Engineer: What surface does this antibody Fv cover on its target, an HTH arsR-type domain-containing protein from Actinomycetes?

Target: MAEGELAHPRVEELEVGPILLALADANRRRVVAELAERPDEERLCASFDLPVGKSSRTRHWRVLREAGLVYQRDAGNGLYMRLRKEDLDRRFPGLIQAVIAAG

Starting Fv: VH: QVQLQQSGPRLVRPSQTLSLTCAISGDSLNNRLLRVSWIRQSPSRGLEWLGRTWRYYPEGDDYAVSVKSRITVNPDTSRNQFTLQLNSVTPEDTALYYCARPLGGGSYGGNYFAYWGQGTLVTVSS VL: QSALTQPASVSGSPGQSITISCTGTSSEMASPDYVSWYQQHPDKAPKVLLYEASKRASGVSSRFSGSKSGNTASLTISGLQAEDQADYHCSSLTSDGDWVFGGGTKLTVL

Computed backbone of the complex, before any changes:
């Protein structure tokens, strides 16, 4: 097992229910919206200055990853993530844009 | 125009509590992501980040390990004002104390400290 | 001590260029997006010069430029002027979400 690998659902395993549950939380919607501003770039997870404690942030990252909203990479020196924009747009056209627009 | 105005004691005795206040003007009270960072400066340690206090989300407050055990959370949320209390001070806590905050409401613009208070020089001596 | 390493002092003559380095561990310098530089004149609060390693803050002269390579960030001041005499501090966000600062560099303009 390579260091830094995290379990992610395959694109064919993505389901709208888990995605909507993950997006019910305002903090997770903010993360998704911010990632969508630079969809081709990874971002250090610690850089999301959310109004929640560190243990809650870790749970938020896991929920986003397991729902298939983000790819996460443990680089050893930090945890990084990016939006799975192409997969989400292919499977659920317009969904992410609508959620971001709704706020 | 965002401005940070600091107040607090200039002299504190060892074992007492250091209380620092930072008032923000020129920002909306409706900004749910309003917060400040606390930073101190001493000749021996330079600039040192002490932590972050949120206006509306005390559960998101976070403080450096070096001071975390000595900090008391501010209970008053009715003002556009932040208070940090550092308990059980020693002469090693002598420093110029700043509050600072990032640009904007906390999006990508939160990756540097755009606004700084004027600083409060605190001496801890008996 | 400070988490990020800067030279204690540098000097230059008016019109010259100088470079100040800032080095940390890979977890301290995980991304250029969180590297910033501050200028501090005596008895004044720090003022941001650069953010995201190389972007100038509003109103900052193009004489100030920055870069990052590996775990080292660099601030370059070209066309050195007397008013550039100040302390310069780097900062970064660690992979744990803590901010760290360099020890500071005193720039003297001779």
């Amino acid at each position: 097992m390579a260091e830094g690998e995290l379990a992610h659902p395959r694109v064919e395993e993505l389901e709208v229910g888990p995605i909507l549950l993950a997006l019910a939380d305002a903090n997770r919607r903010r993360v998704v919206a911010e990632l969508a501003e630079r969809p081709d770039e990874e971002r250090l997870c610690a850089s999301f200055d959310l109004p929640v404690g560190k243990s809650s942030r870790t749970r938020h990252w896991r929920v986003l990853r397991e729902a298939g909203l983000v790819y996460q990479r443990d680089a050893g020196n930090g945890l990084y993530m990016r939006l799975r924009k192409e997969d989400l747009d292919r499977r659920f056209p317009g969904l992410i844009q609508a959620v971001i627009a709704a706020g | 125009q965002v401005q940070l105005q600091q107040s607090g004691p200039r002299l504190v005795r060892p074992s007492q509590t250091l209380s620092l206040t930072c008032a923000i003007s020129g920002d909306s009270l409706n900004n749910r992501l309003l917060r400040v960072s606390w930073i101190r400066q001493s000749p021996s340690r330079g600039l040192e980040w002490l932590g972050r206090t949120w206006r509306y989300y005390p559960e998101g407050d976070d403080y450096a390990v070096s001071v975390k055990s000595r900090i008391t959370v501010n209970p008053d949320t009715s003002r556009n004002q932040f208070t940090l209390q550092l308990n059980s001070v020693t002469p090693e806590d002598t420093a110029l104390y700043y509050c600072a905050r990032p640009l904007g409401g906390g999006s990508y613009g939160g990756n540097y400290f755009a606004y700084w208070g004027q600083g409060t020089l605190v001496t801890v001596s008996s | 001590q400070s988490a990020l390493t800067q030279p204690a002092s540098v000097s230059g003559s008016p019109g010259q260029s100088i470079t100040i380095s800032c080095t940390g561990t890979s977890s301290e310098m995980a991304s250029p997006d969180y590297v910033s530089w501050y200028q501090q004149h005596p008895d004044k609060a720090p003022k941001v010069l650069l953010y995201e390693a190389s972007k100038r803050a509003s109103g900052v002269s193009s004489r100030f430029s920055g870069s990052k390579s590996g775990n080292t960030a660099s601030l370059t001041i070209s066309g050195l002027q007397a008013e550039d005499q100040a302390d310069y501090h780097c900062s970064s966000l660690t992979s744990d979400g803590d901010w760290v600062f360099g020890g500071g560099t005193k720039l003297t303009v001779l």

Analyst: Mostly loops, notably L44 and D49 to G53, with neighbouring helices. Structures and outcomes here are computer predictions, not measurements. HC and LC mark the antibody's heavy and light chains, each numbered sequentially; unmarked residues are the target's.

Engineer: We begin with LC Y34V and LC E52D. The tyrosine hydrogen-bonds to S47 and rests against it; the glutamate salt-bridges R38. Is predicted binding worse or better?

Analyst: Better, most likely, so this becomes the baseline. The valine meets L44, the aspartate has no steady partner, and LC S31 and LC D33 take over hydrogen bonding to Y80 from LC A30. This round cannot separate the mutations.

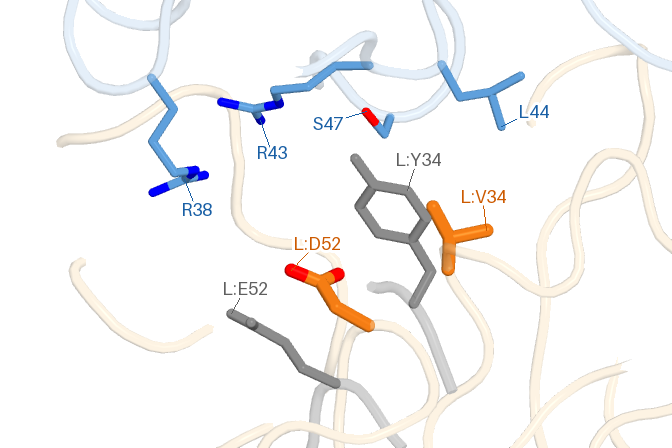
LC Y34V and LC E52D, old side chains gray and new orange, with target R38, R43, L44 and S47 in blue. Only one of the repeated predictions is pictured each time, with dashes for its possible hydrogen bonds; some don't hold up in repeat predictions, and the text doesn't count them.

Engineer: HC W54 lies against D49, L50 and P51, and the HC G109 backbone hydrogen-bonds to E34. True or false: HC W54V with HC G109Q changes binding very little.

Analyst: False; predicted binding deteriorates sharply. The complex cannot be placed reliably, so blaming the lost tryptophan surface is only a guess.

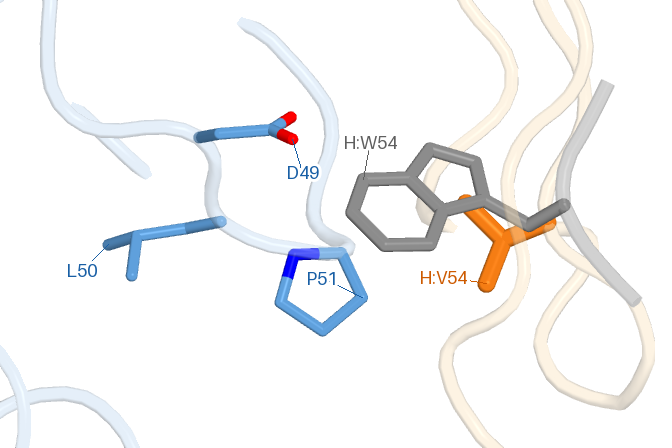
HC W54V with target D49, L50 and P51.

Engineer: HC R35 salt-bridges D49. Does HC R35F gain or lose affinity?

Analyst: It loses predicted affinity. Phenylalanine touches D49, but HC R52 also loses its bridge there, probably leaving the carboxylate short of polar partners.

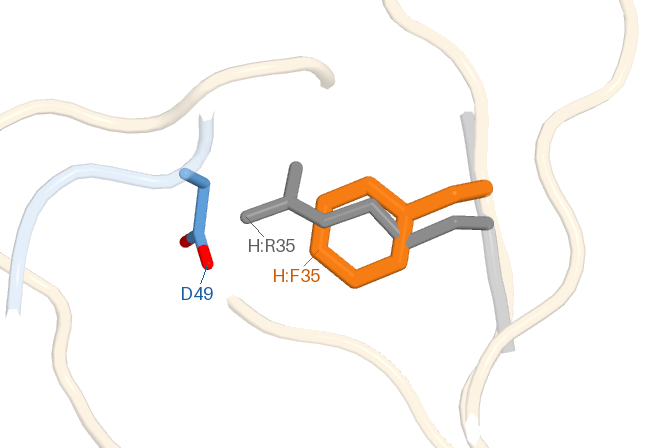
HC R35F with target D49.

Engineer: HC R35S replaces that same arginine, while LC S31N replaces a serine touching L44 and hydrogen-bonding to Y80. Any binding penalty?

Analyst: Yes, a large predicted penalty. The new serine only grazes D49, and the asparagine keeps L44 without the Y80 bond. Either loss could contribute.

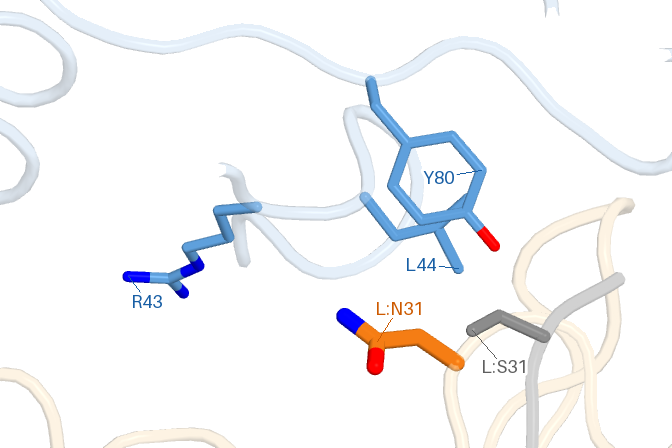
LC S31N with target R43, L44 and Y80.

Engineer: LC D52 has no stable contact. Is the reversion LC D52E harmful or helpful?

Analyst: Helpful, by prediction, and it joins the baseline. The R38 salt bridge returns, presumably because glutamate reaches one carbon farther, and HC Y108 shifts from N27 and R30 to E34 and R43. Only LC Y34V now differs from the start, so it earns credit of its own.

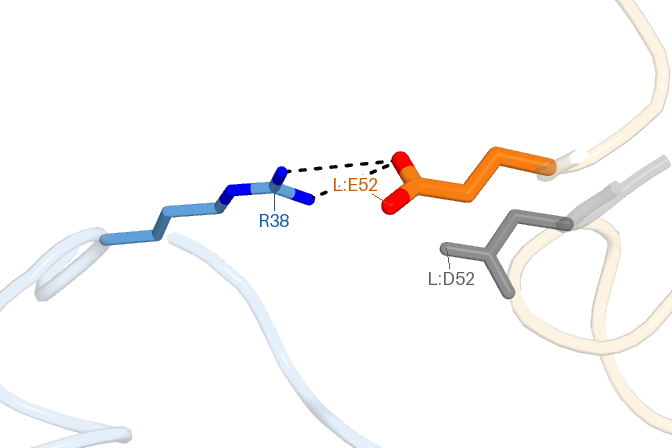
LC D52E with target R38.

Engineer: HC G104 has no lasting target contact. Is binding worse or better with HC G104L?

Analyst: Better, the predictions say, and it is carried forward. Leucine finds no steady partner either, but HC S107 now touches E34 in place of HC Y108 and hydrogen-bonds to E37 and, through backbone, R43. Replacing a flexible glycine may settle CDR-H3 into a useful shape.

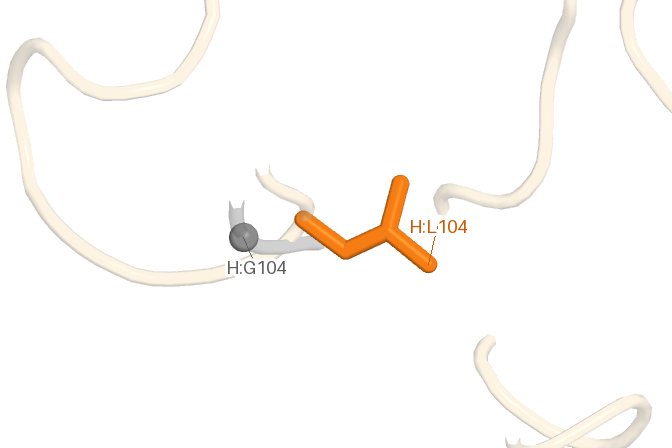
HC G104L, with no target residue close enough to draw.

Engineer: HC E59 shares a backbone-to-backbone hydrogen bond with G53. True or false: HC E59V changes binding very little.

Analyst: True, as modelled, and the baseline stays. Valine merely brushes P51, V52 and G53, suggesting that bond is dispensable.

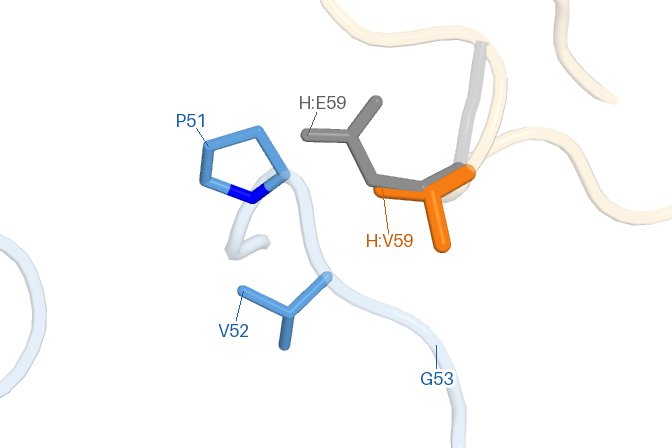
HC E59V with target P51, V52 and G53.

Engineer: HC Y108 leans on R38 and R43, and LC L93 on A46 and S47. Does HC Y108P with LC L93F gain or lose affinity?

Analyst: It loses a great deal of predicted affinity. Proline sits instead against R30, F48 and L50, with a backbone bond to D49, while phenylalanine retains only A46. HC S107 loses its hydrogen bonds, so a displaced CDR-H3 may contribute, though neither mutation is isolated.

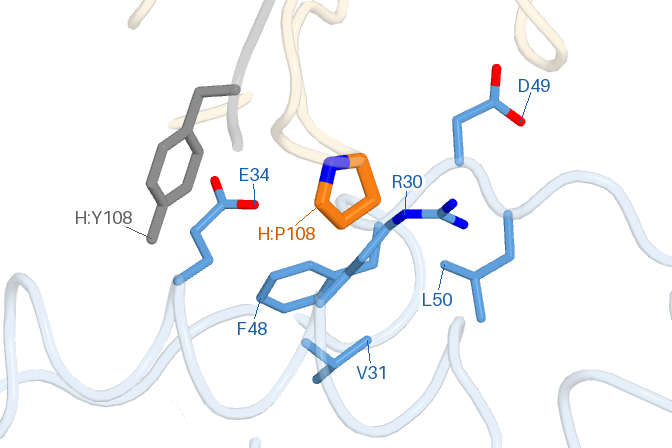
HC Y108P, the old binder overlaid on the new pose, with target R30, F48, D49 and L50.

Engineer: HC Y108D changes the same tyrosine, and LC A30M changes an alanine that touches L44 and bonds through its backbone to Y80. Any penalty?

Analyst: Yes, a predicted penalty. Aspartate holds no steady contact, whereas methionine keeps alanine's contacts and adds N77. Losing the ring against the arginines is a plausible cause, but the pairing leaves that open.

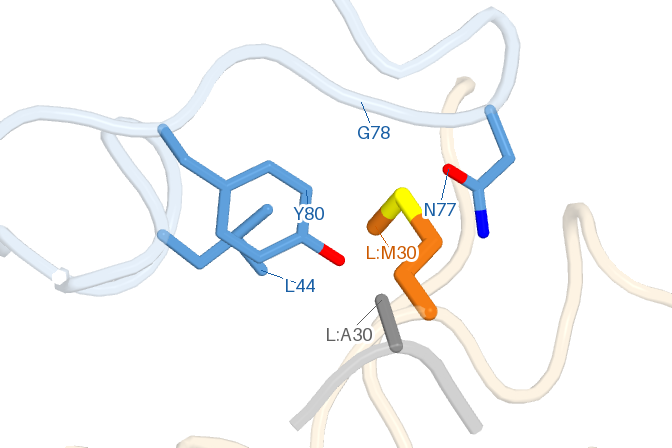
LC A30M with target L44, N77, G78 and Y80.

Engineer: LC E52 bridges to R38. Is LC E52Y harmful or helpful?

Analyst: Harmful to computed binding. Tyrosine hydrogen-bonds to E41 instead. Taken with the aspartate result, this suggests R38 needs a partner with both negative charge and reach.

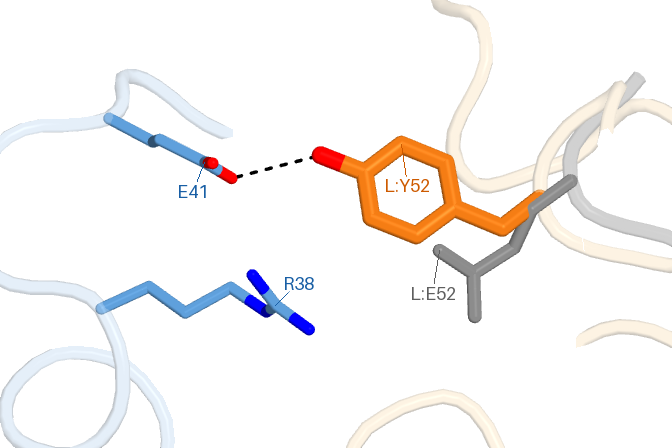
LC E52Y with target R38 and E41.

Engineer: LC D96 just skims K54. Is binding worse or better with LC D96E?

Analyst: Most likely neither, by prediction, so it is not kept. A backbone hydrogen bond to K54 appears without evident benefit.

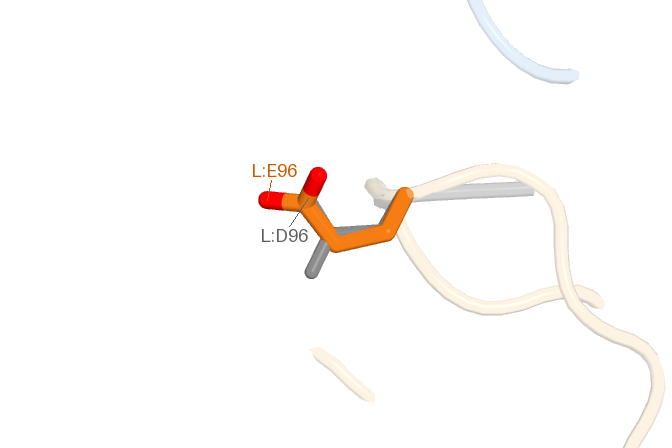
LC D96E, with no target residue near enough to show.

Engineer: Back to the arginine that bridges D49. True or false: HC R35H changes binding very little.

Analyst: True, in the predictions, and arginine stays. Histidine hydrogen-bonds to D49. Since phenylalanine cannot do that and serine hardly reaches, a polar partner of sufficient length may matter more than charge.

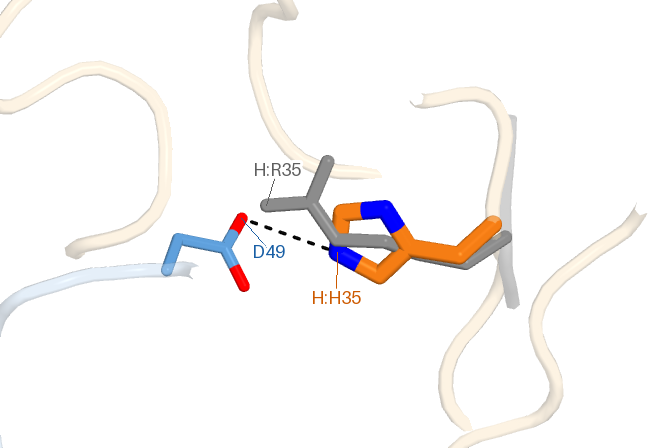
HC R35H with target D49.

Engineer: LC D33 makes only glancing contact with R38. Does LC D33G gain or lose affinity?

Analyst: Neither; predicted affinity is conserved, and the baseline stands. Glycine has no stable contact, so the aspartate probably contributes little.

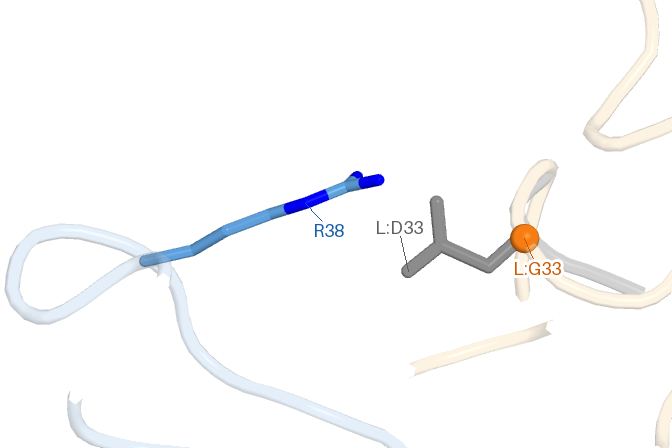
LC D33G with target R38.

Engineer: HC L33 rests on R30, and HC W54 covers D49, L50 and P51. Any penalty from HC L33A with HC W54K?

Analyst: Yes, a heavy one is predicted. Both positions lose steady contact. Each variant lacking the tryptophan fares badly, hinting that this loop suits a broad ring, but each also carries a second mutation.

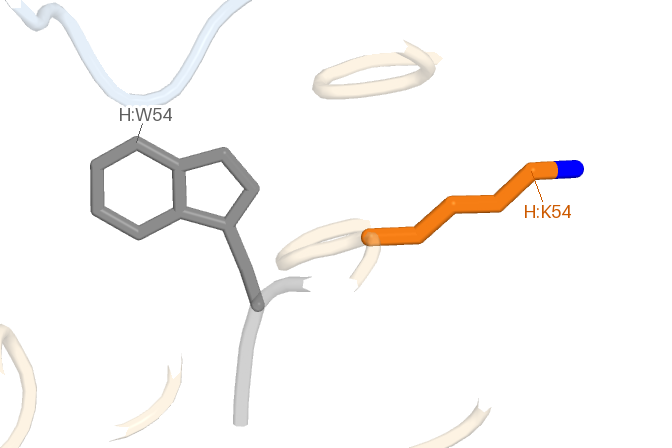
HC W54K, the old binder overlaid on the new pose, with no target residue within drawing range.

Engineer: HC R52 presses against and salt-bridges D49, close to the like-charged R57. HC G60 grazes P51, V52 and G53. Is HC R52K with HC G60Q harmful or helpful?

Analyst: Neither; roughly neutral as modelled, and not adopted. Lysine keeps the bridge, still near R57. Glutamine contacts P51 and V52 and bonds to the G53 backbone, while HC E59 loses its bond there and LC L93 loses its packing. Gains and losses may cancel.

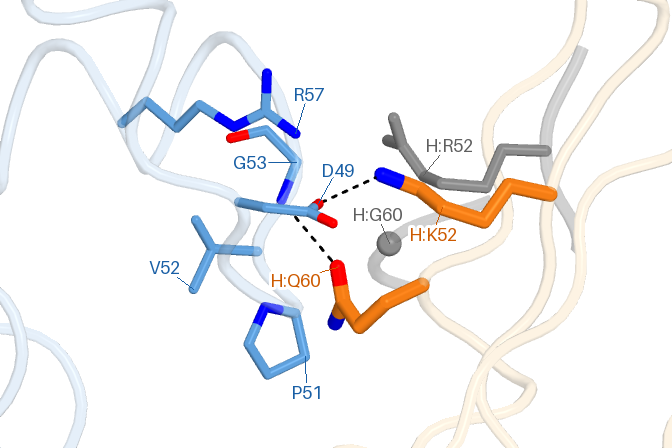
HC G60Q and HC R52K with target D49, P51, V52, G53 and R57.

Engineer: HC Y57 sits against P51, and LC G97 scarcely reaches A46. Is binding worse or better with HC Y57F and LC G97Q?

Analyst: Worse, most likely, going by the predictions. Phenylalanine keeps P51, and glutamine contacts A46 and hydrogen-bonds to R57, but LC L93 loses A46 and S47. Those same losses are tolerated in the previous round, so the contacts do not clearly explain this.

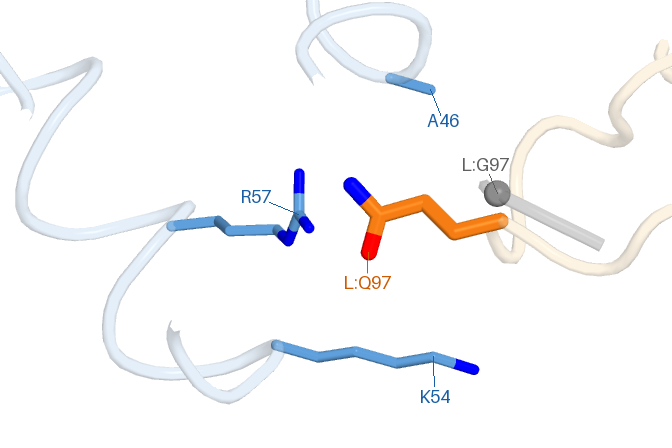
LC G97Q with target A46, K54 and R57.

Engineer: Which design is best overall?

Analyst: The one carrying LC Y34V and HC G104L, predicted to bind far better than the start. Its valine now rests on S47.

Final Fv: VH: QVQLQQSGPRLVRPSQTLSLTCAISGDSLNNRLLRVSWIRQSPSRGLEWLGRTWRYYPEGDDYAVSVKSRITVNPDTSRNQFTLQLNSVTPEDTALYYCARPLLGGSYGGNYFAYWGQGTLVTVSS VL: QSALTQPASVSGSPGQSITISCTGTSSEMASPDVVSWYQQHPDKAPKVLLYEASKRASGVSSRFSGSKSGNTASLTISGLQAEDQADYHCSSLTSDGDWVFGGGTKLTVL

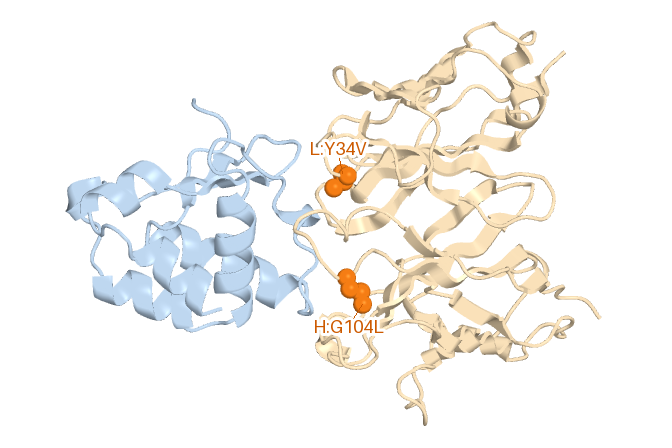
The final complex, target pale blue and binder pale orange, with LC Y34V and HC G104L as orange spheres.

Engineer: What does this target want from a binder?

Analyst: The predictions favor polar partners for D49: arginine or histidine at HC 35, and arginine or apparently lysine at HC 52. They favor glutamate at LC 52 to reach R38, valine over tyrosine at LC 34, and leucine over glycine at HC 104, probably to position HC S107. On the weaker evidence of paired mutations, they favor keeping HC W54 against the D49 to P51 loop, HC L33 against R30, and HC Y108 against R38 and R43. They argue against offering D49 a nonpolar partner at HC 35, shortening or neutralizing LC E52, or assuming that extra contacts improve predicted binding.